The target is a PqqD family protein from the Asgard archaea, possibly a single domain of it. The site is a mostly helical surface with neighboring strands and loops, and the binder is a nanobody of 117 residues.

Target sequence: MDLDVRPIHSGQRVGLELSRRQIVLKNEEGDTKEVAPLVYVVWRKCNSENTVNDLIEYCVDRTRKSKEFISGIVFDILKDLKNTGFLEY

Starting nanobody: QVQLVESGGGLVQAGDSLRLSCAASGRTFNILILGWFRQAPGKERERVASITWSGSATDYADSVKGRFTISRDNAKRTLYLQMNTLKPEDTAVYYCAAAEGLGYSYWGQGTQVTVSS

Folding the sequences together gives this model.
Amino acid sequence: MDLDVRPIHSGQRVGLELSRRQIVLKNEEGDTKEVAPLVYVVWRKCNSENTVNDLIEYCVDRTRKSKEFISGIVFDILKDLKNTGFLEY
Amino acid sequence: QVQLVESGGGLVQAGDSLRLSCAASGRTFNILILGWFRQAPGKERERVASITWSGSATDYADSVKGRFTISRDNAKRTLYLQMNTLKPEDTAVYYCAAAEGLGYSYWGQGTQVTVSS
């Protein structure tokens, strides 16, 4: 994945699943998706101003894990959000 | 909810190999990270190895690097820990864990590994 790309989210937050603290998103096709707080924060930061590298650095700052491992997590998040209609890049 | 069940622990000799398994069931669609932890008597629980849900990246504690391998079987929803060249210092209860973010929220009950000299 190109680290200089600036992903753009689509859809909106429509609710909260209280028992597991999941945020509910709804895209333009009407699909809903429950996402964990980290995924929600990454999705919100996909606002055409943050590069993929910026997202990785944000997540690295919050953990003791390597940048390589965190990059894998961020790529998994972005790929899933795109494949389910909540992100473009 | 995610349910994790470990198996494959036991008593082995130093230098032996052992493979641990962890079966995951339930609502796994938000899992980002899987991991193995261990806790020896009187010590704090420590991370042994981590893997991304997709299997794209791994990370290991220095004490096990080169001897242990974490892996997944996506079709079986199963996490493995291959432990080679076992040492008495590896004796511990081993836990499978899963995270929906950067912290682990789901834990198995543990499986005992005992390495005699």

The target's helices present hydrophobic L38, F69, I73 and I77 alongside acidic D76, while R20, Q22 and E34 form a polar patch. Numbering runs sequentially along each chain, without an antibody scheme. All structures and binding outcomes here are computed, and none has been measured.

## Round 1: positions 52 and 54

In the nanobody's CDR2, T52 rests against target F69 and G72, and S54 hydrogen-bonds to target D76. With T to I at position 52 and S to R at position 54, is predicted binding better, worse or the same?

Far worse. No reliable pose emerges, so the start remains the working design. Arginine might seem to suit an aspartate, but this spot may need serine's short reach, or the isoleucine may be responsible.

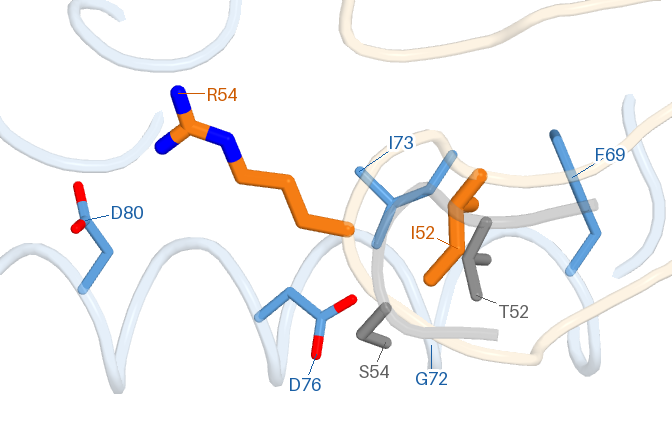
T to I at position 52 and S to R at position 54, with old side chains gray, new ones orange, and target F69, G72, I73, D76 and D80 blue. These views use one predicted model apiece and draw its polar contacts as dashes; the text follows the consensus of the predictions, so the two can differ.

## Round 2: positions 30 and 54

Consider N to Y at position 30 with S to K at position 54. N30, in CDR1, hydrogen-bonds to target Q22 and the backbone of E34, and S54 to target D76. Does the pair raise, lower or preserve modelled binding?

It lowers it sharply, leaving the nanobody's placement uncertain. Both changes put longer side chains where short ones make hydrogen bonds, which may spoil the geometry.

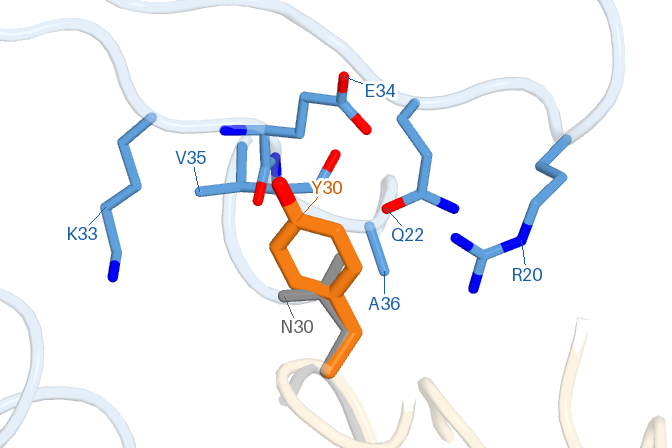
N to Y at position 30, overlaid on the earlier pose beside target R20, Q22, K33, E34, V35 and A36.

## Round 3: positions 56 and 102

The binder's S56 grazes target G72 and D76, while L102, in CDR3, leans on target L38. Are S to L at position 56 and L to K at position 102 together expected to enhance affinity, reduce it or leave it alone?

To reduce it greatly. No convincing complex forms, perhaps because lysine brings a charge to a hydrophobic contact, though either change could contribute.

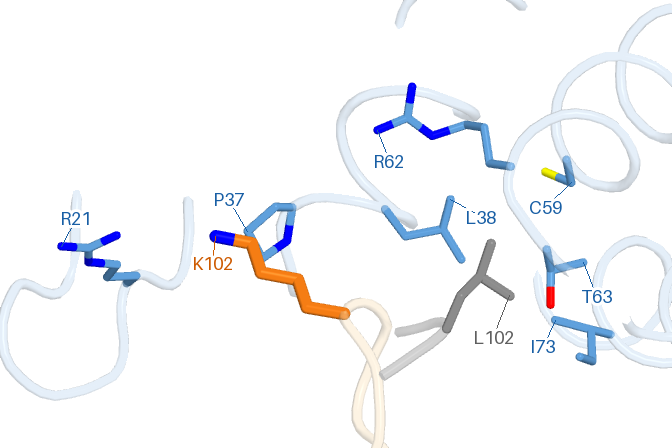
L to K at position 102, overlaid on the earlier pose beside target R21, P37, L38, C59, R62, T63 and I73.

## Round 4: positions 59 and 104

The binder's D59 lies against target F69, and its Y104 has no consistent partner. With D to S at position 59 and Y to W at position 104, would the nanobody lose grip?

Yes, its predicted grip loosens severely, and the pose is unresolved. Serine may cover F69 less well, or tryptophan may disturb CDR3.

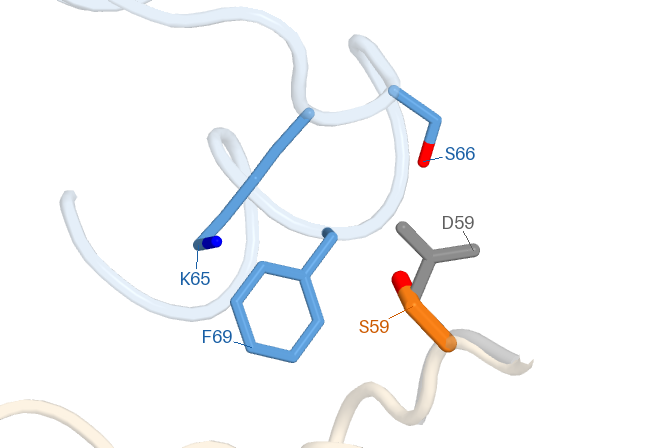
D to S at position 59, overlaid on the earlier pose beside target K65, S66 and F69.

## Round 5: positions 52 and 102

T to L at position 52 and L to E at position 102 replace residues touching target F69 and G72, and target L38, respectively. Is this variant a better, worse or equal binder?

A much worse one, by prediction, with no dependable pose. Burying glutamate against leucine would be costly, although crowding at position 52 is also plausible.

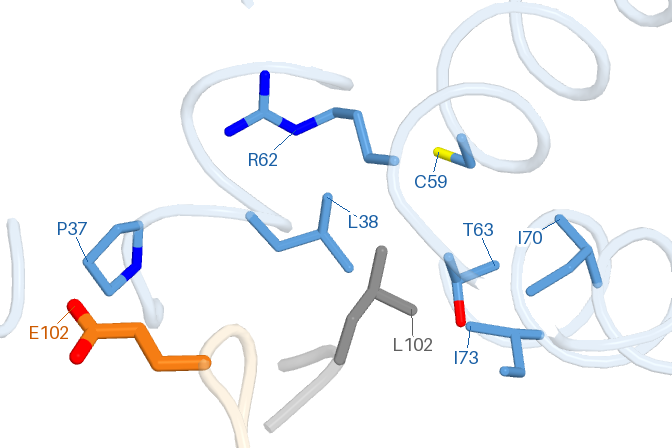
L to E at position 102, overlaid on the earlier pose beside target P37, L38, C59, R62, T63, I70 and I73.

## Round 6: position 32

Take L to F at position 32, where the CDR1 leucine meets target I73 and I77. Does computed binding rise, fall or hold?

It roughly holds. The ring reaches target V39, D76, I77 and D80, and binder T52 gains contact with I73. However, the salt bridge from binder R27 to target E34 disappears, as does the bond from N30 to target Q22. Gains and losses seem to cancel, and leucine stays.

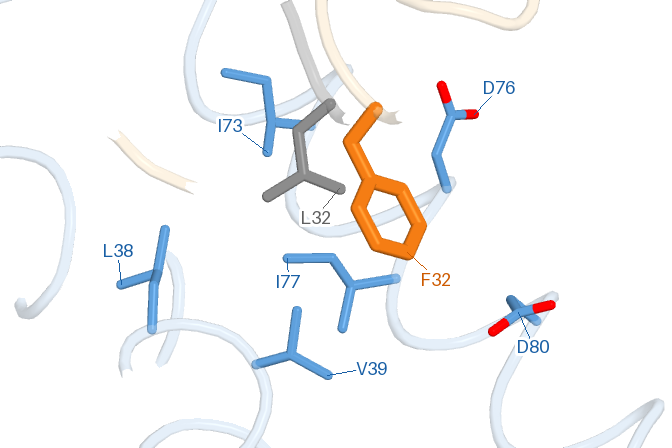
L to F at position 32, with target L38, V39, I73, D76, I77 and D80.

## Round 7: positions 30 and 52

The binder's N30 bonds to target Q22 and E34, and its T52 touches F69 and G72. How would you class N to S at position 30 with T to I at position 52: affinity-enhancing, reducing or neutral?

Strongly reducing, in the prediction, and no clear pose remains. Serine may be too short for asparagine's bonds, and isoleucine too bulky beside target G72.

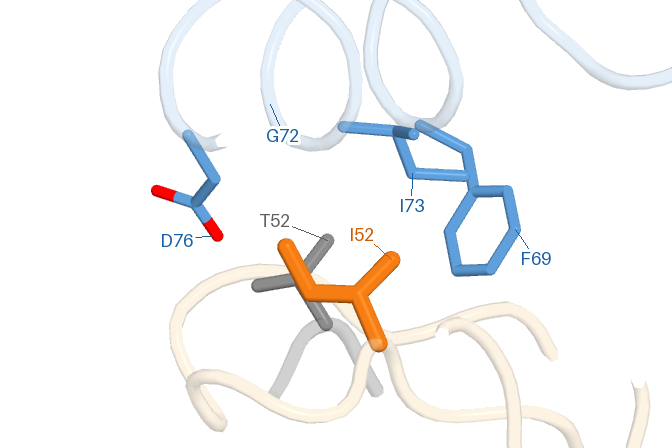
T to I at position 52, with target F69, G72, I73 and D76.

## Round 8: position 101

G101, in CDR3, only brushes target L38. Would G to F at position 101 loosen the nanobody's hold?

Yes, the modelled hold is far weaker, with no trustworthy placement. The loop may need glycine's backbone freedom or lack room for a ring.

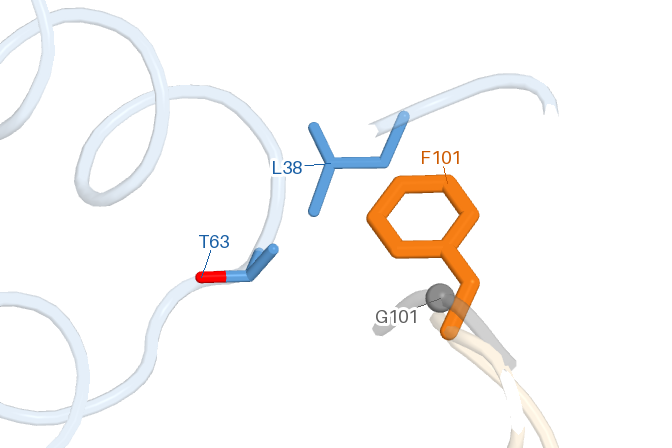
G to F at position 101, with target L38 and T63.

## Round 9: positions 53 and 102

The binder's W53 skims target D76, and its L102 touches L38. Do W to R at position 53 and L to F at position 102 make predicted binding better, worse or no different?

Better, and this becomes the working design. R53 makes backbone-mediated hydrogen bonds with target D76, F102 nestles among target L38, C59, T63, I70 and I73, and binder L32 picks up V39. The ring probably fills the hydrophobic hollow more fully, but this round cannot divide the credit.

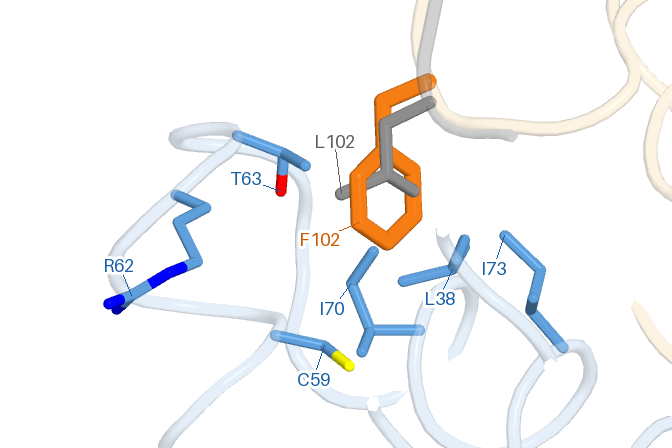
L to F at position 102, with target L38, C59, R62, T63, I70 and I73.

## Round 10: position 103

Consider G to D at position 103, a CDR3 residue without a lasting target contact. Does it raise, lower or preserve expected binding?

It lowers it greatly. Aspartate finds no steady partner either, while binder R27 loses its packing against target R20 and N30 its bond to target Q22. An altered loop shape may be shifting the whole nanobody.

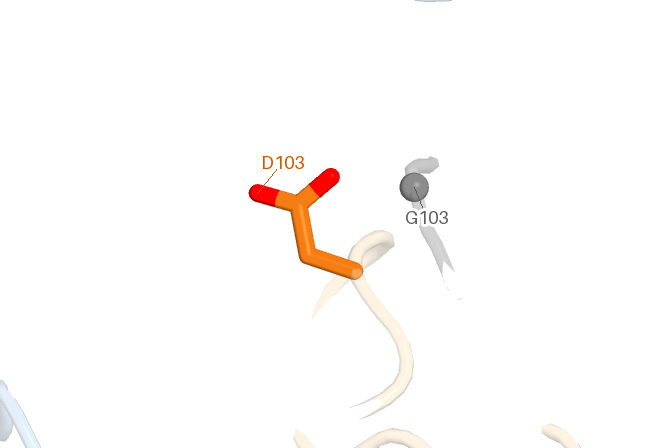
G to D at position 103, with no target residue near enough to draw.

## Round 11: positions 101 and 102

The binder's G101 brushes target L38, and F102 occupies the hollow beside it. Would you call G to S at position 101 with F to G at position 102 enhancing, reducing or neutral for affinity?

Reducing, by a wide computed margin, with no settled pose. Losing the ring's packing is a likely cause, though serine may also constrain the loop.

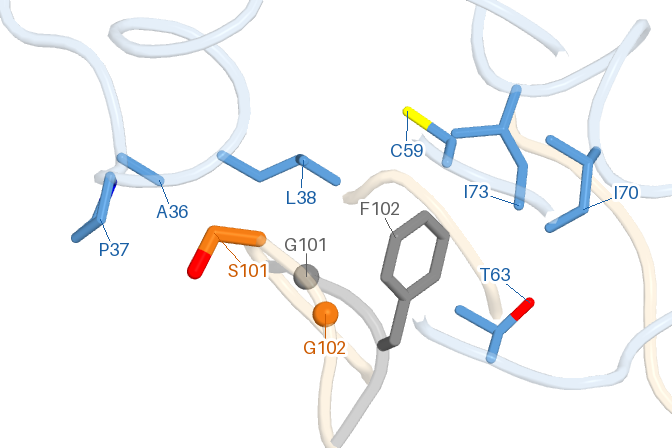
G to S at position 101 and F to G at position 102, overlaid on the earlier pose beside target A36, P37, L38, C59, T63, I70 and I73.

## Round 12: position 100

In the working design, E100 of CDR3 only grazes target Q22, A36 and L38. Would E to T at position 100 cost any grip?

No, the predicted grip tightens, and the change is carried forward. Threonine merely brushes target A36 and L38, so the contacts do not explain the gain.

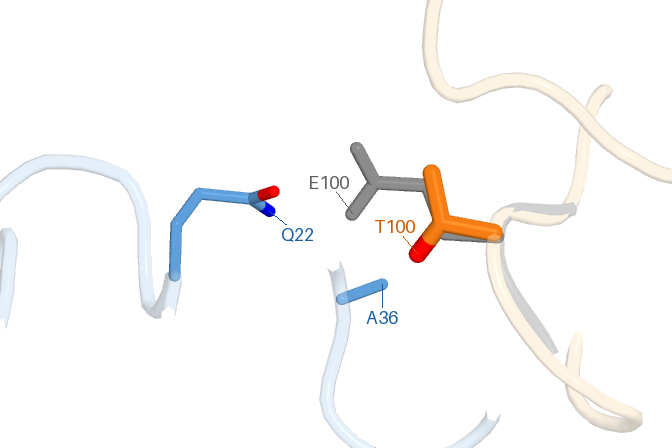
E to T at position 100, with target Q22 and A36.

## Round 13: position 53

The binder's R53 now touches target D76 only lightly. Is R to W at position 53 better, worse or the same for modelled binding?

Worse, so arginine stays. Tryptophan makes a similarly faint contact, which suggests that arginine helps through its charge near the acidic D76.

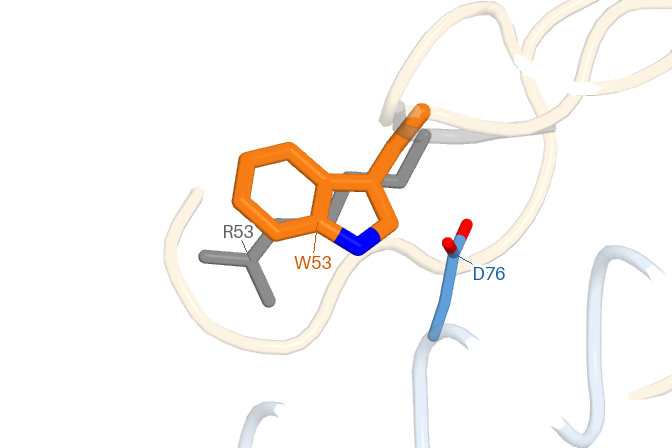
R to W at position 53, with target D76.

## Round 14: positions 27 and 30

The binder's R27 forms a salt bridge with target E34 and lies against R20 despite their like charges, while N30 bonds to target Q22. Do R to S at position 27 and N to W at position 30 raise, lower or preserve binding?

They lower predicted binding steeply, and the pose becomes unreliable. Removing the salt bridge, crowding the polar patch, or both could account for it.

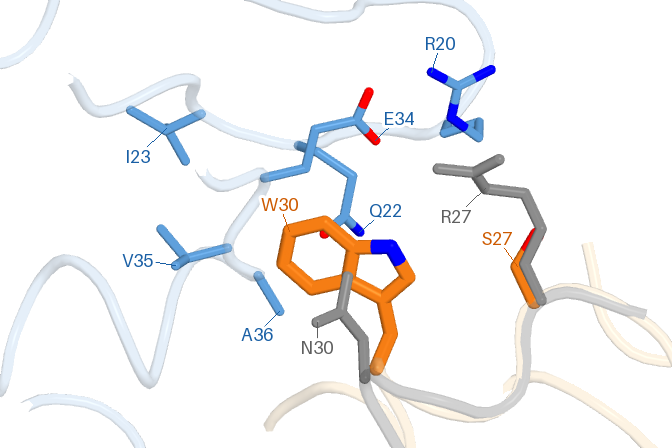
R to S at position 27 and N to W at position 30, overlaid on the earlier pose beside target R20, Q22, I23, E34, V35 and A36.

## Round 15: positions 29 and 100

F29, in CDR1, skims target E34, and T100 grazes target A36 and L38. Is F to S at position 29 with T to E at position 100 affinity-enhancing, reducing or neutral?

Enhancing, as computed, and both enter the working design. E100 hydrogen-bonds to target Q22, S29 has no stable partner, and binder L32 loses target V39. This design differs from that of round 9 only at position 29, so the successive gains point to serine, perhaps acting through the shape of CDR1.

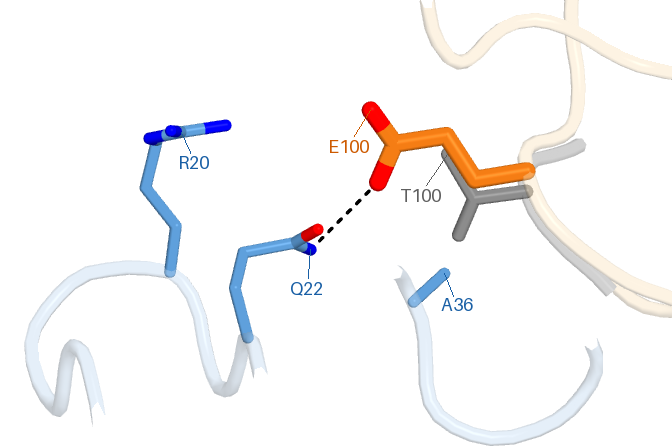
T to E at position 100, with target R20, Q22 and A36.

## Round 16: position 102

The binder's F102 sits among target L38, C59, T63, I70 and I73. Would F to G at position 102, alone, loosen the grip?

Yes, the expected grip weakens drastically, so phenylalanine stays. Glycine just brushes target A36, binder R27 loses its packing against R20, and binder N30 its bond to Q22. The ring appears to anchor the wider interface.

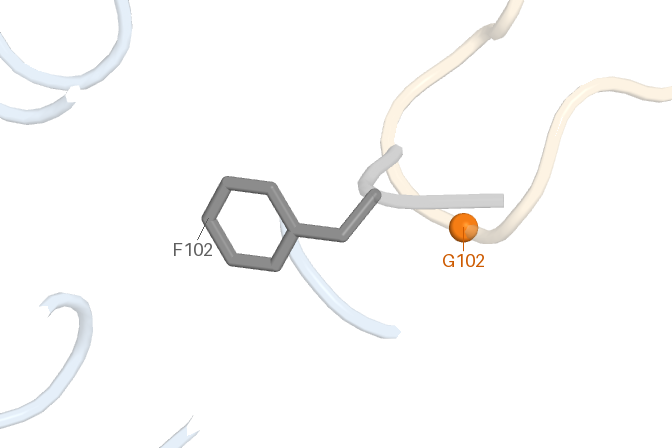
F to G at position 102, with the old binder overlaid on the new pose and no target residue near enough to draw.

## What the predictions favor

The best design comes from round 15 and is predicted to bind far better than the start. It carries F to S at position 29, W to R at position 53 and L to F at position 102.

Final nanobody: QVQLVESGGGLVQAGDSLRLSCAASGRTSNILILGWFRQAPGKERERVASITRSGSATDYADSVKGRFTISRDNAKRTLYLQMNTLKPEDTAVYYCAAAEGFGYSYWGQGTQVTVSS

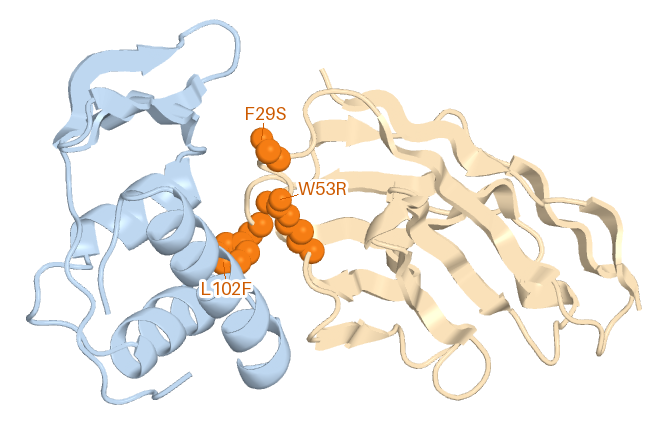
The final complex, with the target pale blue, the binder pale orange and side chains that differ from the start as orange spheres.

The predictions favor a large hydrophobic side chain at binder position 102, with phenylalanine filling the hollow around target L38, I70 and I73. Binder I33, S50, T52, A57 and D59 surround target F69, while leucine or phenylalanine at position 32 covers I77. Polar residues complete the interface: binder R27 and N30 meet target E34, N30 and E100 bond to target Q22, and S54 bonds to target D76, with arginine preferred to tryptophan at neighboring position 53. Serine appears preferable to phenylalanine at position 29, and position 100 can take threonine or glutamate.

They disfavor glycine at binder position 102, phenylalanine at 101 and aspartate at 103. Charge at 102, larger hydrophobic residues at 52, long basic ones at 54 and replacements for N30 also look risky, though that evidence comes only from paired changes.